The target is a DUF4878 domain-containing protein from Nocardia.

Target sequence: MNRTNRALHALVTVSLPVLVLSGCGGTDAEAGKAGEPTESALRAEATKMTDALADHDYAAAYRFRSARCKLTLNEDDYVASMAQLYDGRDLKSKPARITVTTSGSTGTVTVEHSDARAGQDDTKPKTWTFIDGQWRFDNC

Starting nanobody, numbered sequentially rather than by an antibody scheme: EVQLVESGGGLVQTGDSLRLSCAASGSIFGLLAMAWFRQAPGKQRELVARVRNDGSTEYADFAKVRFTISRDTAKQTVYLQMSSLRPEDTAVYYCAVLTPFHAYWGQGTQVTVSS

In silico complex, binder last:
């Protein structure tokens, strides 16, 4: 592995909450403030779940599900199903388009991929709910 | 888009058998399992049984001996054969089609088991 990607692994800019300024009036959208049902918090959580799916880390994606959604679909079944849907897809060459809206403790997220298999995706808006200080995938 | 048509519920006596069926129509992205859930008055909805795409099954403890789930893959239809019914089995029984992005639910069919 001889890409100078290691120097480029300083995607430390991602770890810089530099991106935090845009929606928060100069305040970091810090994890410690995740107790607020904001649109920026929903976008952050939805992005993390989407990135986990793109990385084929389905166990990580499962953790974003609400307790209610976990009761209808256990982790092993979720992981097996997501592997059938996502394994072999290149979801990193072009970033997903993520659209979020909020109304109080309810949010709606749409994720659109652009790879060759994107036409098979369910792109209907998905419900997220703010529960115990965190946004959770709650479309079940 | 996805539609579930349930049938087979009703009023029966203790010890009777009953067969529920549920047909799913439409294209289902990411289908992983078809299942039956039930909800008695004042209780949370609970799994009765599921059958996965690979044919494997899972049963709640109360159902393992007396109930059998099966599927006709060609018809996208799931069945629940219930035997030796008891008053405790009285509930609304819901068909479910499960995907990782969405759960589709039928309207429910009432099963009432009299003493």
């Amino acid at each position: 592995m001889n890409r100078t990607n290691r120097a480029l692994h300083a995607l430390v800019t991602v770890s810089l909450p530099v991106l935090v300024l845009s929606g928060c009036g100069g305040t970091d959208a810090e994890a410690g403030k995740a107790g607020e049902p904001t649109e920026s918090a929903l976008r952050a959580e939805a992005t993390k779940m989407t990135d986990a799916l793109a990385d084929h880390d389905y166990a990580a994606a499962y953790r974003f599900r609400s307790a209610r959604c976990k009761l209808t679909l256990n982790e092993d079944d979720y992981v097996a199903s997501m592997a059938q849907l996502y394994d072999g897809r290149d979801l990193k060459s072009k970033p997903a388009r993520i659209t979020v809206t909020t109304s109080g403790s309810t949010g709606t997220v749409t994720v659109e991929h652009s790879d060759a298999r994107a036409g098979q995706d369910d792109t209907k808006p998905k419900t997220w709910t703010f529960i115990d200080g965190q946004w959770r995938f709650d479309n079940c | 888009e996805v539609q579930l048509v349930e049938s087979g519920g009703g009023l029966v006596q203790t010890g009777d058998s009953l067969r529920l069926s549920c047909a799913a129509s439409g294209s289902i992205f990411g289908l992983l399992a078809m299942a039956w859930f039930r909800q008695a008055p004042g209780k949370q909805r609970e799994l009765v049984a599921r059958v996965r795409n690979d044919g494997s099954t899972e049963y709640a403890d109360f159902a393992k001996v007396r109930f059998t789930i099966s599927r006709d893959t060609a018809k996208q239809t799931v069945y629940l054969q219930m035997s030796s019914l008891r008053p405790e089995d009285t509930a609304v029984y819901y068909c479910a089609v499960l995907t990782p992005f969405h759960a589709y639910w039928g309207q429910g069919t009432q099963v009432t088991v009299s003493s």

Nothing here is measured: all structures and effects on binding are computed predictions.

## Trial 1

Problem: Binder F29, in CDR1, rests against target L85, Q120 and D121, while CDR2's R50 hydrogen-bonds to the backbone of target T72. Where does the F29L/R50L variant land relative to the starting design?

Solution: Below it in predicted binding, with no reliable placement on the target. Lost aromatic surface or the lost hydrogen bond could be responsible.

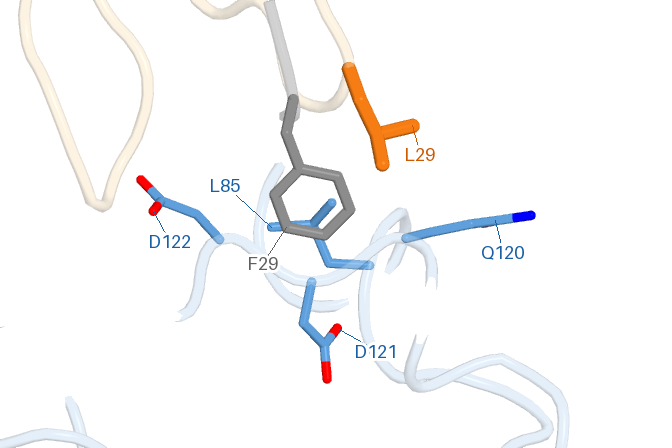
F29L near target L85, Q120 and D121, with the old side chain gray, the new one orange and target residues blue. In every panel, a dashed line is a polar contact in that particular model; the discussion ignores those that don't recur across predictions.

## Trial 2

Problem: CDR2's R52 forms a salt bridge with target D77, and CDR3's L98 grazes target T72. Which direction does binding move with R52H and L98I?

Solution: Downward, the model predicts, and the pose is uncertain. Histidine, shorter and mostly neutral, probably replaces the salt bridge poorly, though L98I may contribute.

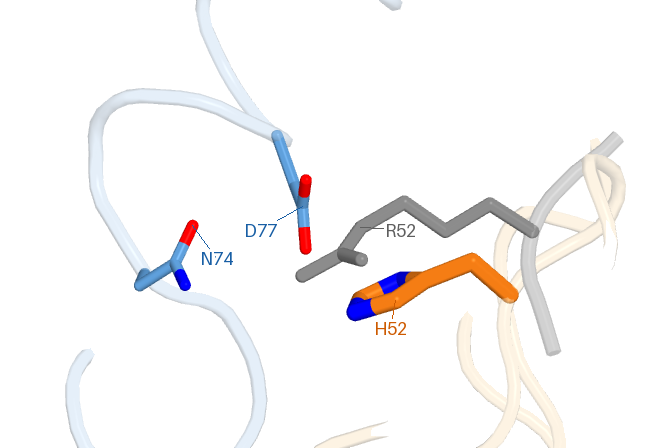
R52H near target N74 and D77.

## Trial 3

Problem: In CDR3, T99 brushes target L73, while F101 nestles against target M82, L85 and Y86 and hydrogen-bonds through its backbone to N139. True or false: T99V with F101R strengthens binding?

Solution: False; predicted binding is far weaker, and no dependable pose emerges. Putting a charge into a largely hydrophobic patch is the likelier culprit, but neither substitution is tested alone.

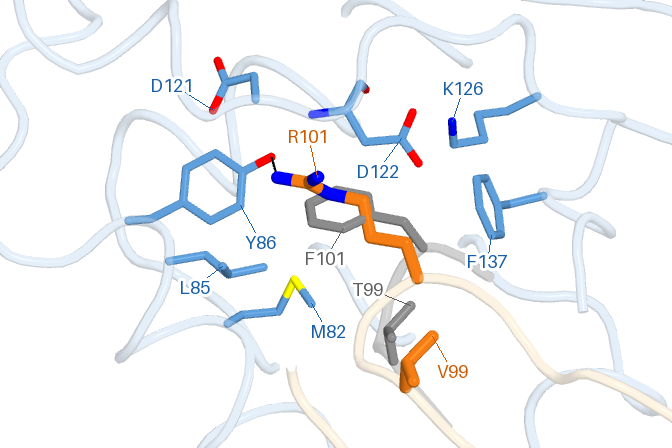
F101R and T99V, with target M82, L85 and Y86.

## Trial 4

Problem: CDR3's A103 lies against target C140. Is A103Y a gain-of-affinity substitution?

Solution: No, it reduces predicted affinity. The model cannot place this variant confidently, perhaps because a space that suits a methyl group cannot hold a ring. The starting design remains the running best.

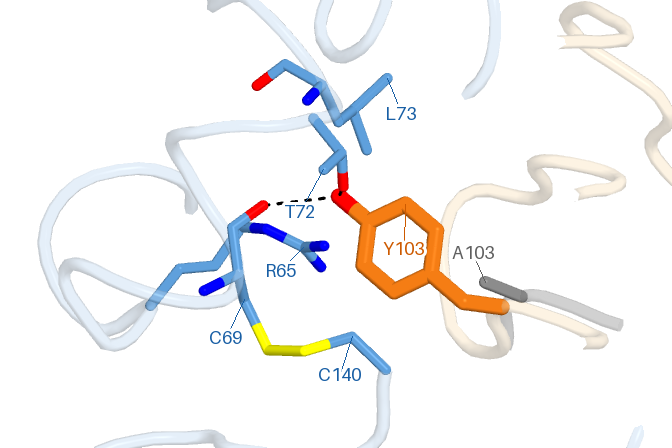
A103Y near target T72, L73 and C140.

## Trial 5

Problem: Binder L98 only skims target T72, and CDR3's H102 hydrogen-bonds to target N139. Is L98V with H102D an upgrade?

Solution: Yes, a predicted upgrade, and both substitutions carry forward. In a shifted pose, V98 fits against target T72 and L73. D102 keeps the N139 bond and adds a salt bridge to target K126, despite the like charge of nearby D122. Closer packing and the new charge pair may both help.

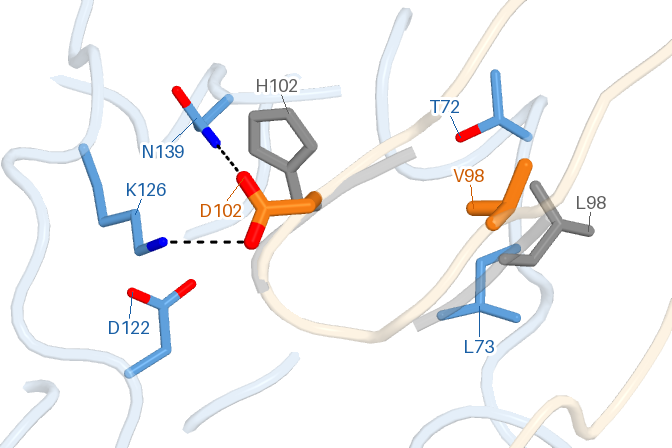
H102D and L98V, with target T72, L73, D122, K126 and N139.

## Trial 6

Problem: CDR3's P100 touches target L73, Y78, S81 and M82, with a backbone hydrogen bond to R65. Binder D102 engages target K126 and N139. Do P100I and D102Q leave binding better or worse than the running best?

Solution: Far worse, by prediction. The pose shifts, I100 contacts only target L85, and Q102 loses the salt bridge and hydrogen bond. Binder F101 also leaves target M82, L85 and Y86, suggesting a disturbance across the loop.

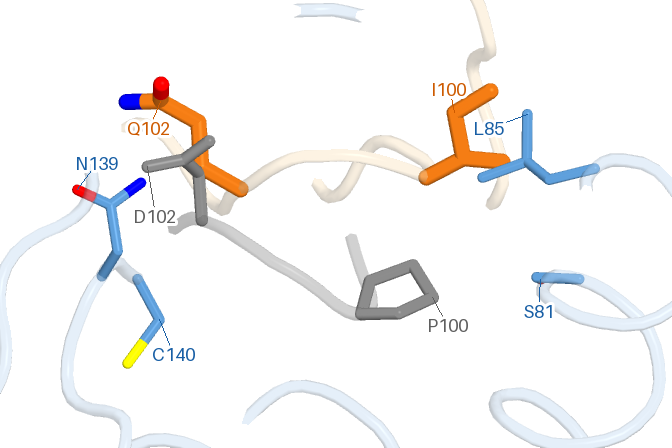
P100I and D102Q near target S81, L85, N139 and C140, with the old binder laid onto the new pose.

## Trial 7

Problem: Binder P100 again starts against target L73, Y78, S81 and M82. Where does P100L alone land relative to the running best?

Solution: Far below it in modelled binding. The pose moves and L100 retains only target S81. Binder F101 loses target M82 and Y86, and D102 loses its salt bridge. Proline's rigid ring probably shapes CDR3 to position these neighbors.

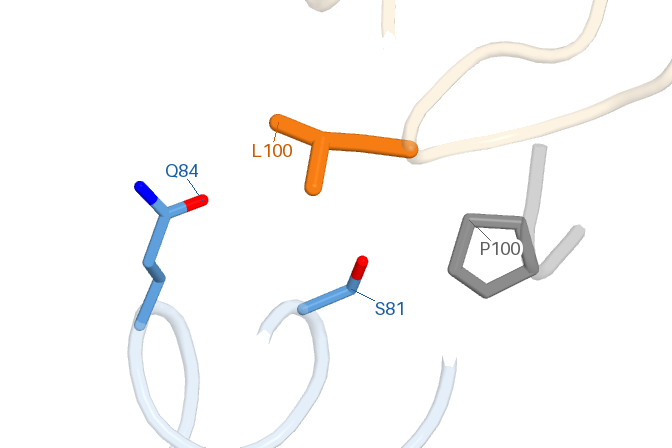
P100L near target S81 and Q84, with the old binder laid onto the new pose.

## Trial 8

Problem: CDR1's L32 touches target S81, and binder F101 sits against target M82, L85 and Y86. Which direction does binding move with L32K and F101Y?

Solution: Sharply downward in the prediction, with a shifted pose. K32 finds no lasting contact, while Y101 keeps the old ones, reaches target K126 and hydrogen-bonds to Y86. Lost packing at 32 or the cost of burying a hydroxyl may outweigh those additions.

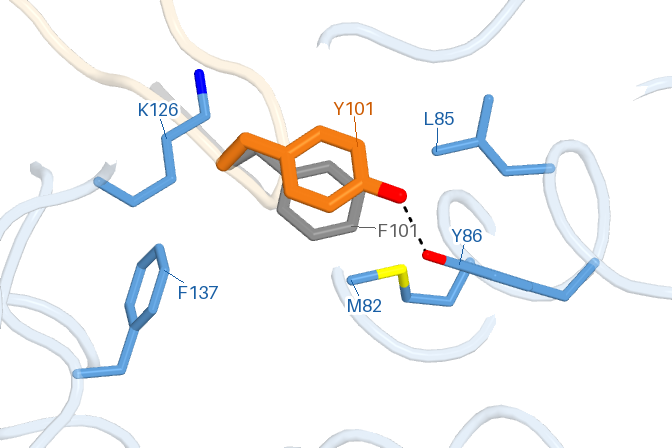
F101Y among target M82, L85, Y86, K126 and F137.

## Trial 9

Problem: Binder A103 still meets target C140. True or false: A103L strengthens binding?

Solution: False; binding is expected to be much weaker, and the pose is unreliable. Leucine is nonpolar like alanine, so its bulk is the likely obstacle.

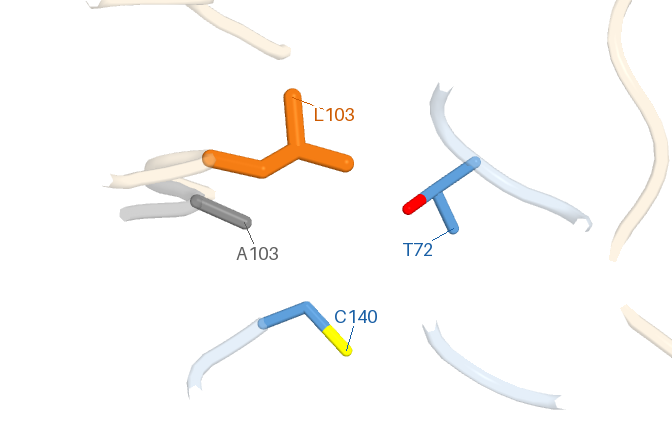
A103L near target T72 and C140.

## Trial 10

Problem: Threonine is a smaller step up from binder A103, beside target C140. Is A103T a gain-of-affinity substitution?

Solution: No, computed affinity falls. T103 keeps the C140 contact, but the pose shifts: binder V98 loses target T72, and P100 trades target L73 for L85. Even a small branched side chain seems to crowd this spot.

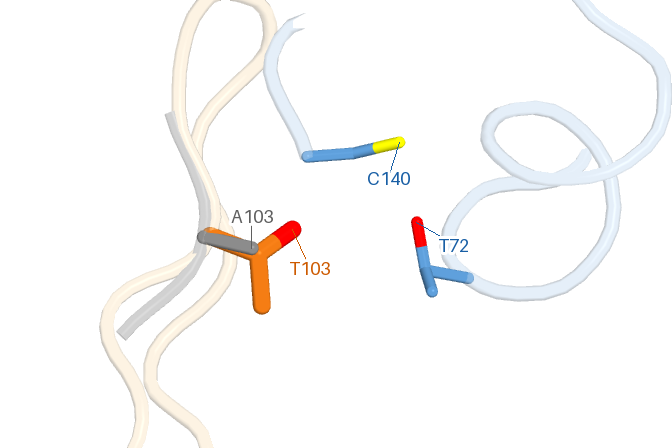
A103T near target T72 and C140.

## Trial 11

Problem: Binder R50 hydrogen-bonds to the backbone of target T72, and binder T99 lightly touches target R65 and L73. Is R50K with T99K an upgrade?

Solution: Yes, the model favors it, and both substitutions join the running best. K50 forms a salt bridge with target D77, while K99 has no steady partner. As the pose shifts, binder L32 regains target L73, and P100 gives up R65, L73 and Y78 while gaining L85. A second positive charge at D77 plausibly helps, though its effect is not isolated.

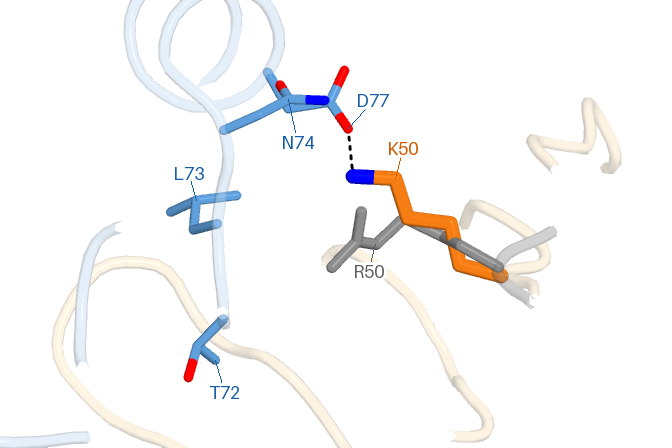
R50K near target T72, L73, N74 and D77.

## Trial 12

Problem: Binder L32 now lies against target L73 and S81. Does L32I leave binding better or worse than the running best?

Solution: Far better, as modelled, so it carries forward. I32 touches the same residues, and binder F101 gains target L53. These contacts hardly explain so large a gain; isoleucine's branching nearer the backbone may simply fit more snugly.

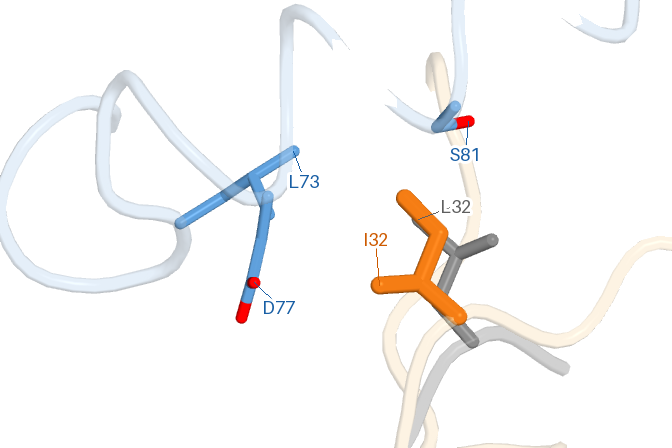
L32I beside target L73, D77 and S81.

## Trial 13

Problem: In CDR2, R52 pairs with target D77, while E58 holds a like charge near that aspartate. Where does the R52L/E58T variant land relative to the running best?

Solution: Below it in predicted binding. L52 touches D77 without a salt bridge, T58 just grazes it, and binder V98 loses target T72 and L73. Any relief from repulsion apparently fails to repay these losses.

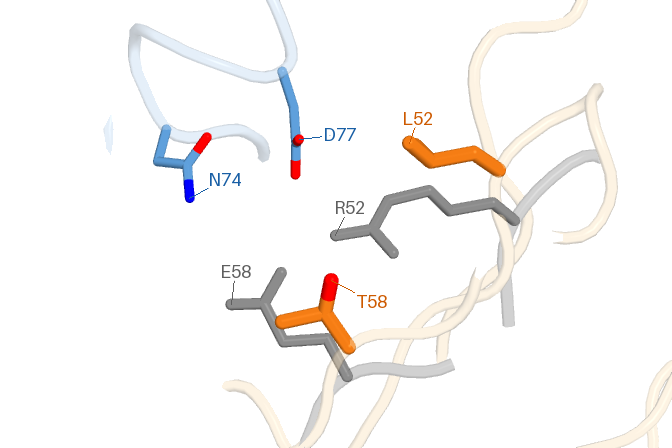
R52L and E58T near target N74 and D77.

## Trial 14

Problem: Binder P100 now rests on target L85, and binder F101 contacts target L53, M82, Y86, K126 and F137. Which direction does binding move with P100L and F101W?

Solution: Steeply downward, the model predicts. L100 reaches target Y78, S81 and M82, but W101 loses L53 and Y86. Binder D102's salt bridge and W105's hydrogen bond to the backbone of target C140 also disappear. Losing proline may again distort the loop, and tryptophan may be too large.

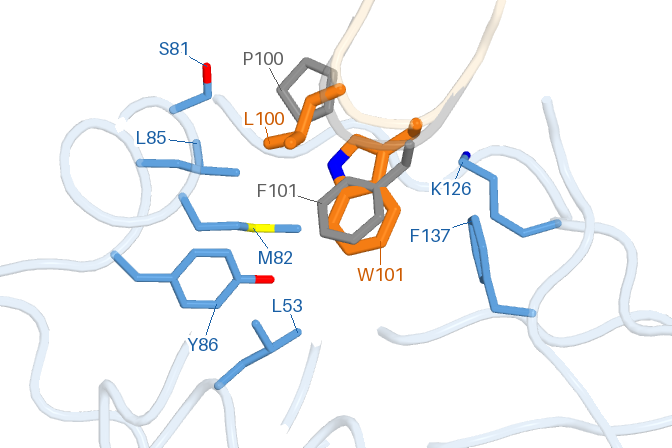
F101W and P100L, with target L53, S81, M82, L85, Y86 and F137.

## Trial 15

Problem: Binder E58 remains near the negative target D77, and binder F101 occupies the patch around target M82, Y86 and F137. True or false: E58K with F101Q strengthens binding?

Solution: False; predicted binding weakens. K58 makes no stable contact. Q101 keeps target M82, F137 and the backbone bond to N139, but loses L53, Y86 and K126. A polar amide probably fills this patch less well than a phenyl ring.

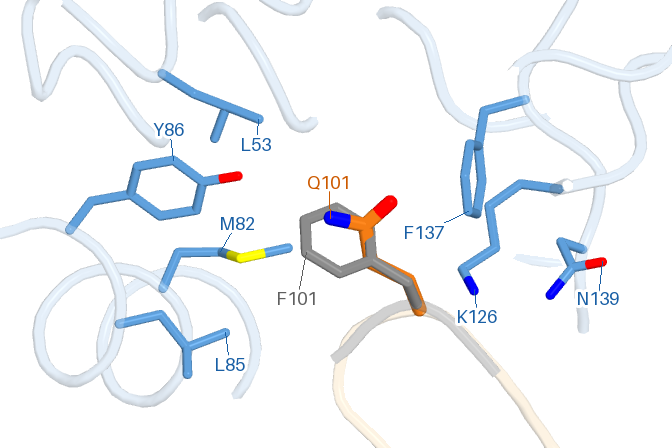
F101Q among target L53, M82, Y86, F137 and N139.

## Trial 16

Problem: Binder D102 has a salt bridge to target K126 and a hydrogen bond to N139, but sits close to the negative D122. Is D102F a gain-of-affinity substitution?

Solution: No, it greatly reduces predicted affinity. F102 merely leans against N139, and binder Q44 loses target L71. The polar bonds appear to be worth more than escaping D122.

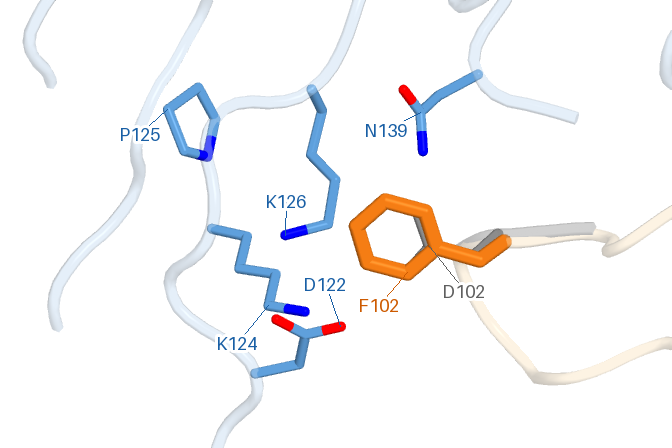
D102F near target D122, K126 and N139.

## What this target wants

The best design comes from trial 12 and carries L32I, R50K, L98V, T99K and H102D. It has a confidently modelled interface and is predicted to bind far better than the start.

Final sequence: EVQLVESGGGLVQTGDSLRLSCAASGSIFGLIAMAWFRQAPGKQRELVAKVRNDGSTEYADFAKVRFTISRDTAKQTVYLQMSSLRPEDTAVYYCAVVKPFDAYWGQGTQVTVSS

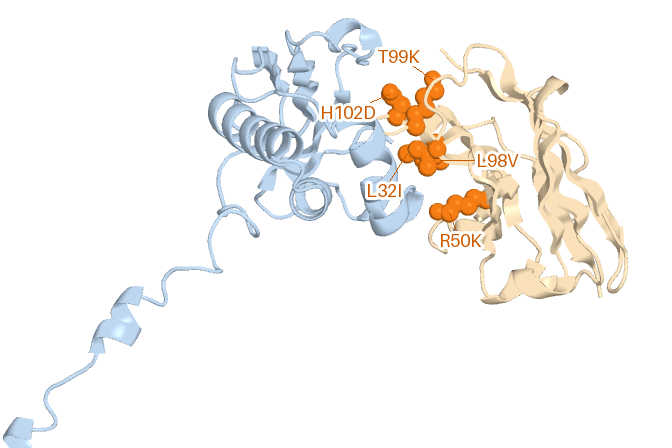
The final complex, with the target pale blue, the binder pale orange and side chains that differ from the start as orange spheres.

The predictions favor compact, branched hydrophobic residues around target T72, L73 and S81: isoleucine at binder position 32 and, less certainly, valine at 98. Framework F37 and W105 also contact target T72, though neither is varied here.

They favor complementary charges too, with binder K50 and R52 facing target D77, and binder D102 reaching target K126 and N139. Binder K99 has no steady contact and no demonstrated benefit of its own.

In CDR3, they favor proline at 100, apparently for loop shape, and phenylalanine at 101 against target L53, M82, Y86 and F137, although every replacement of F101 comes paired with another substitution. The changes to avoid, on these predictions, are replacing that proline, enlarging binder A103 beside target C140, and trading a salt bridge for an uncharged side chain.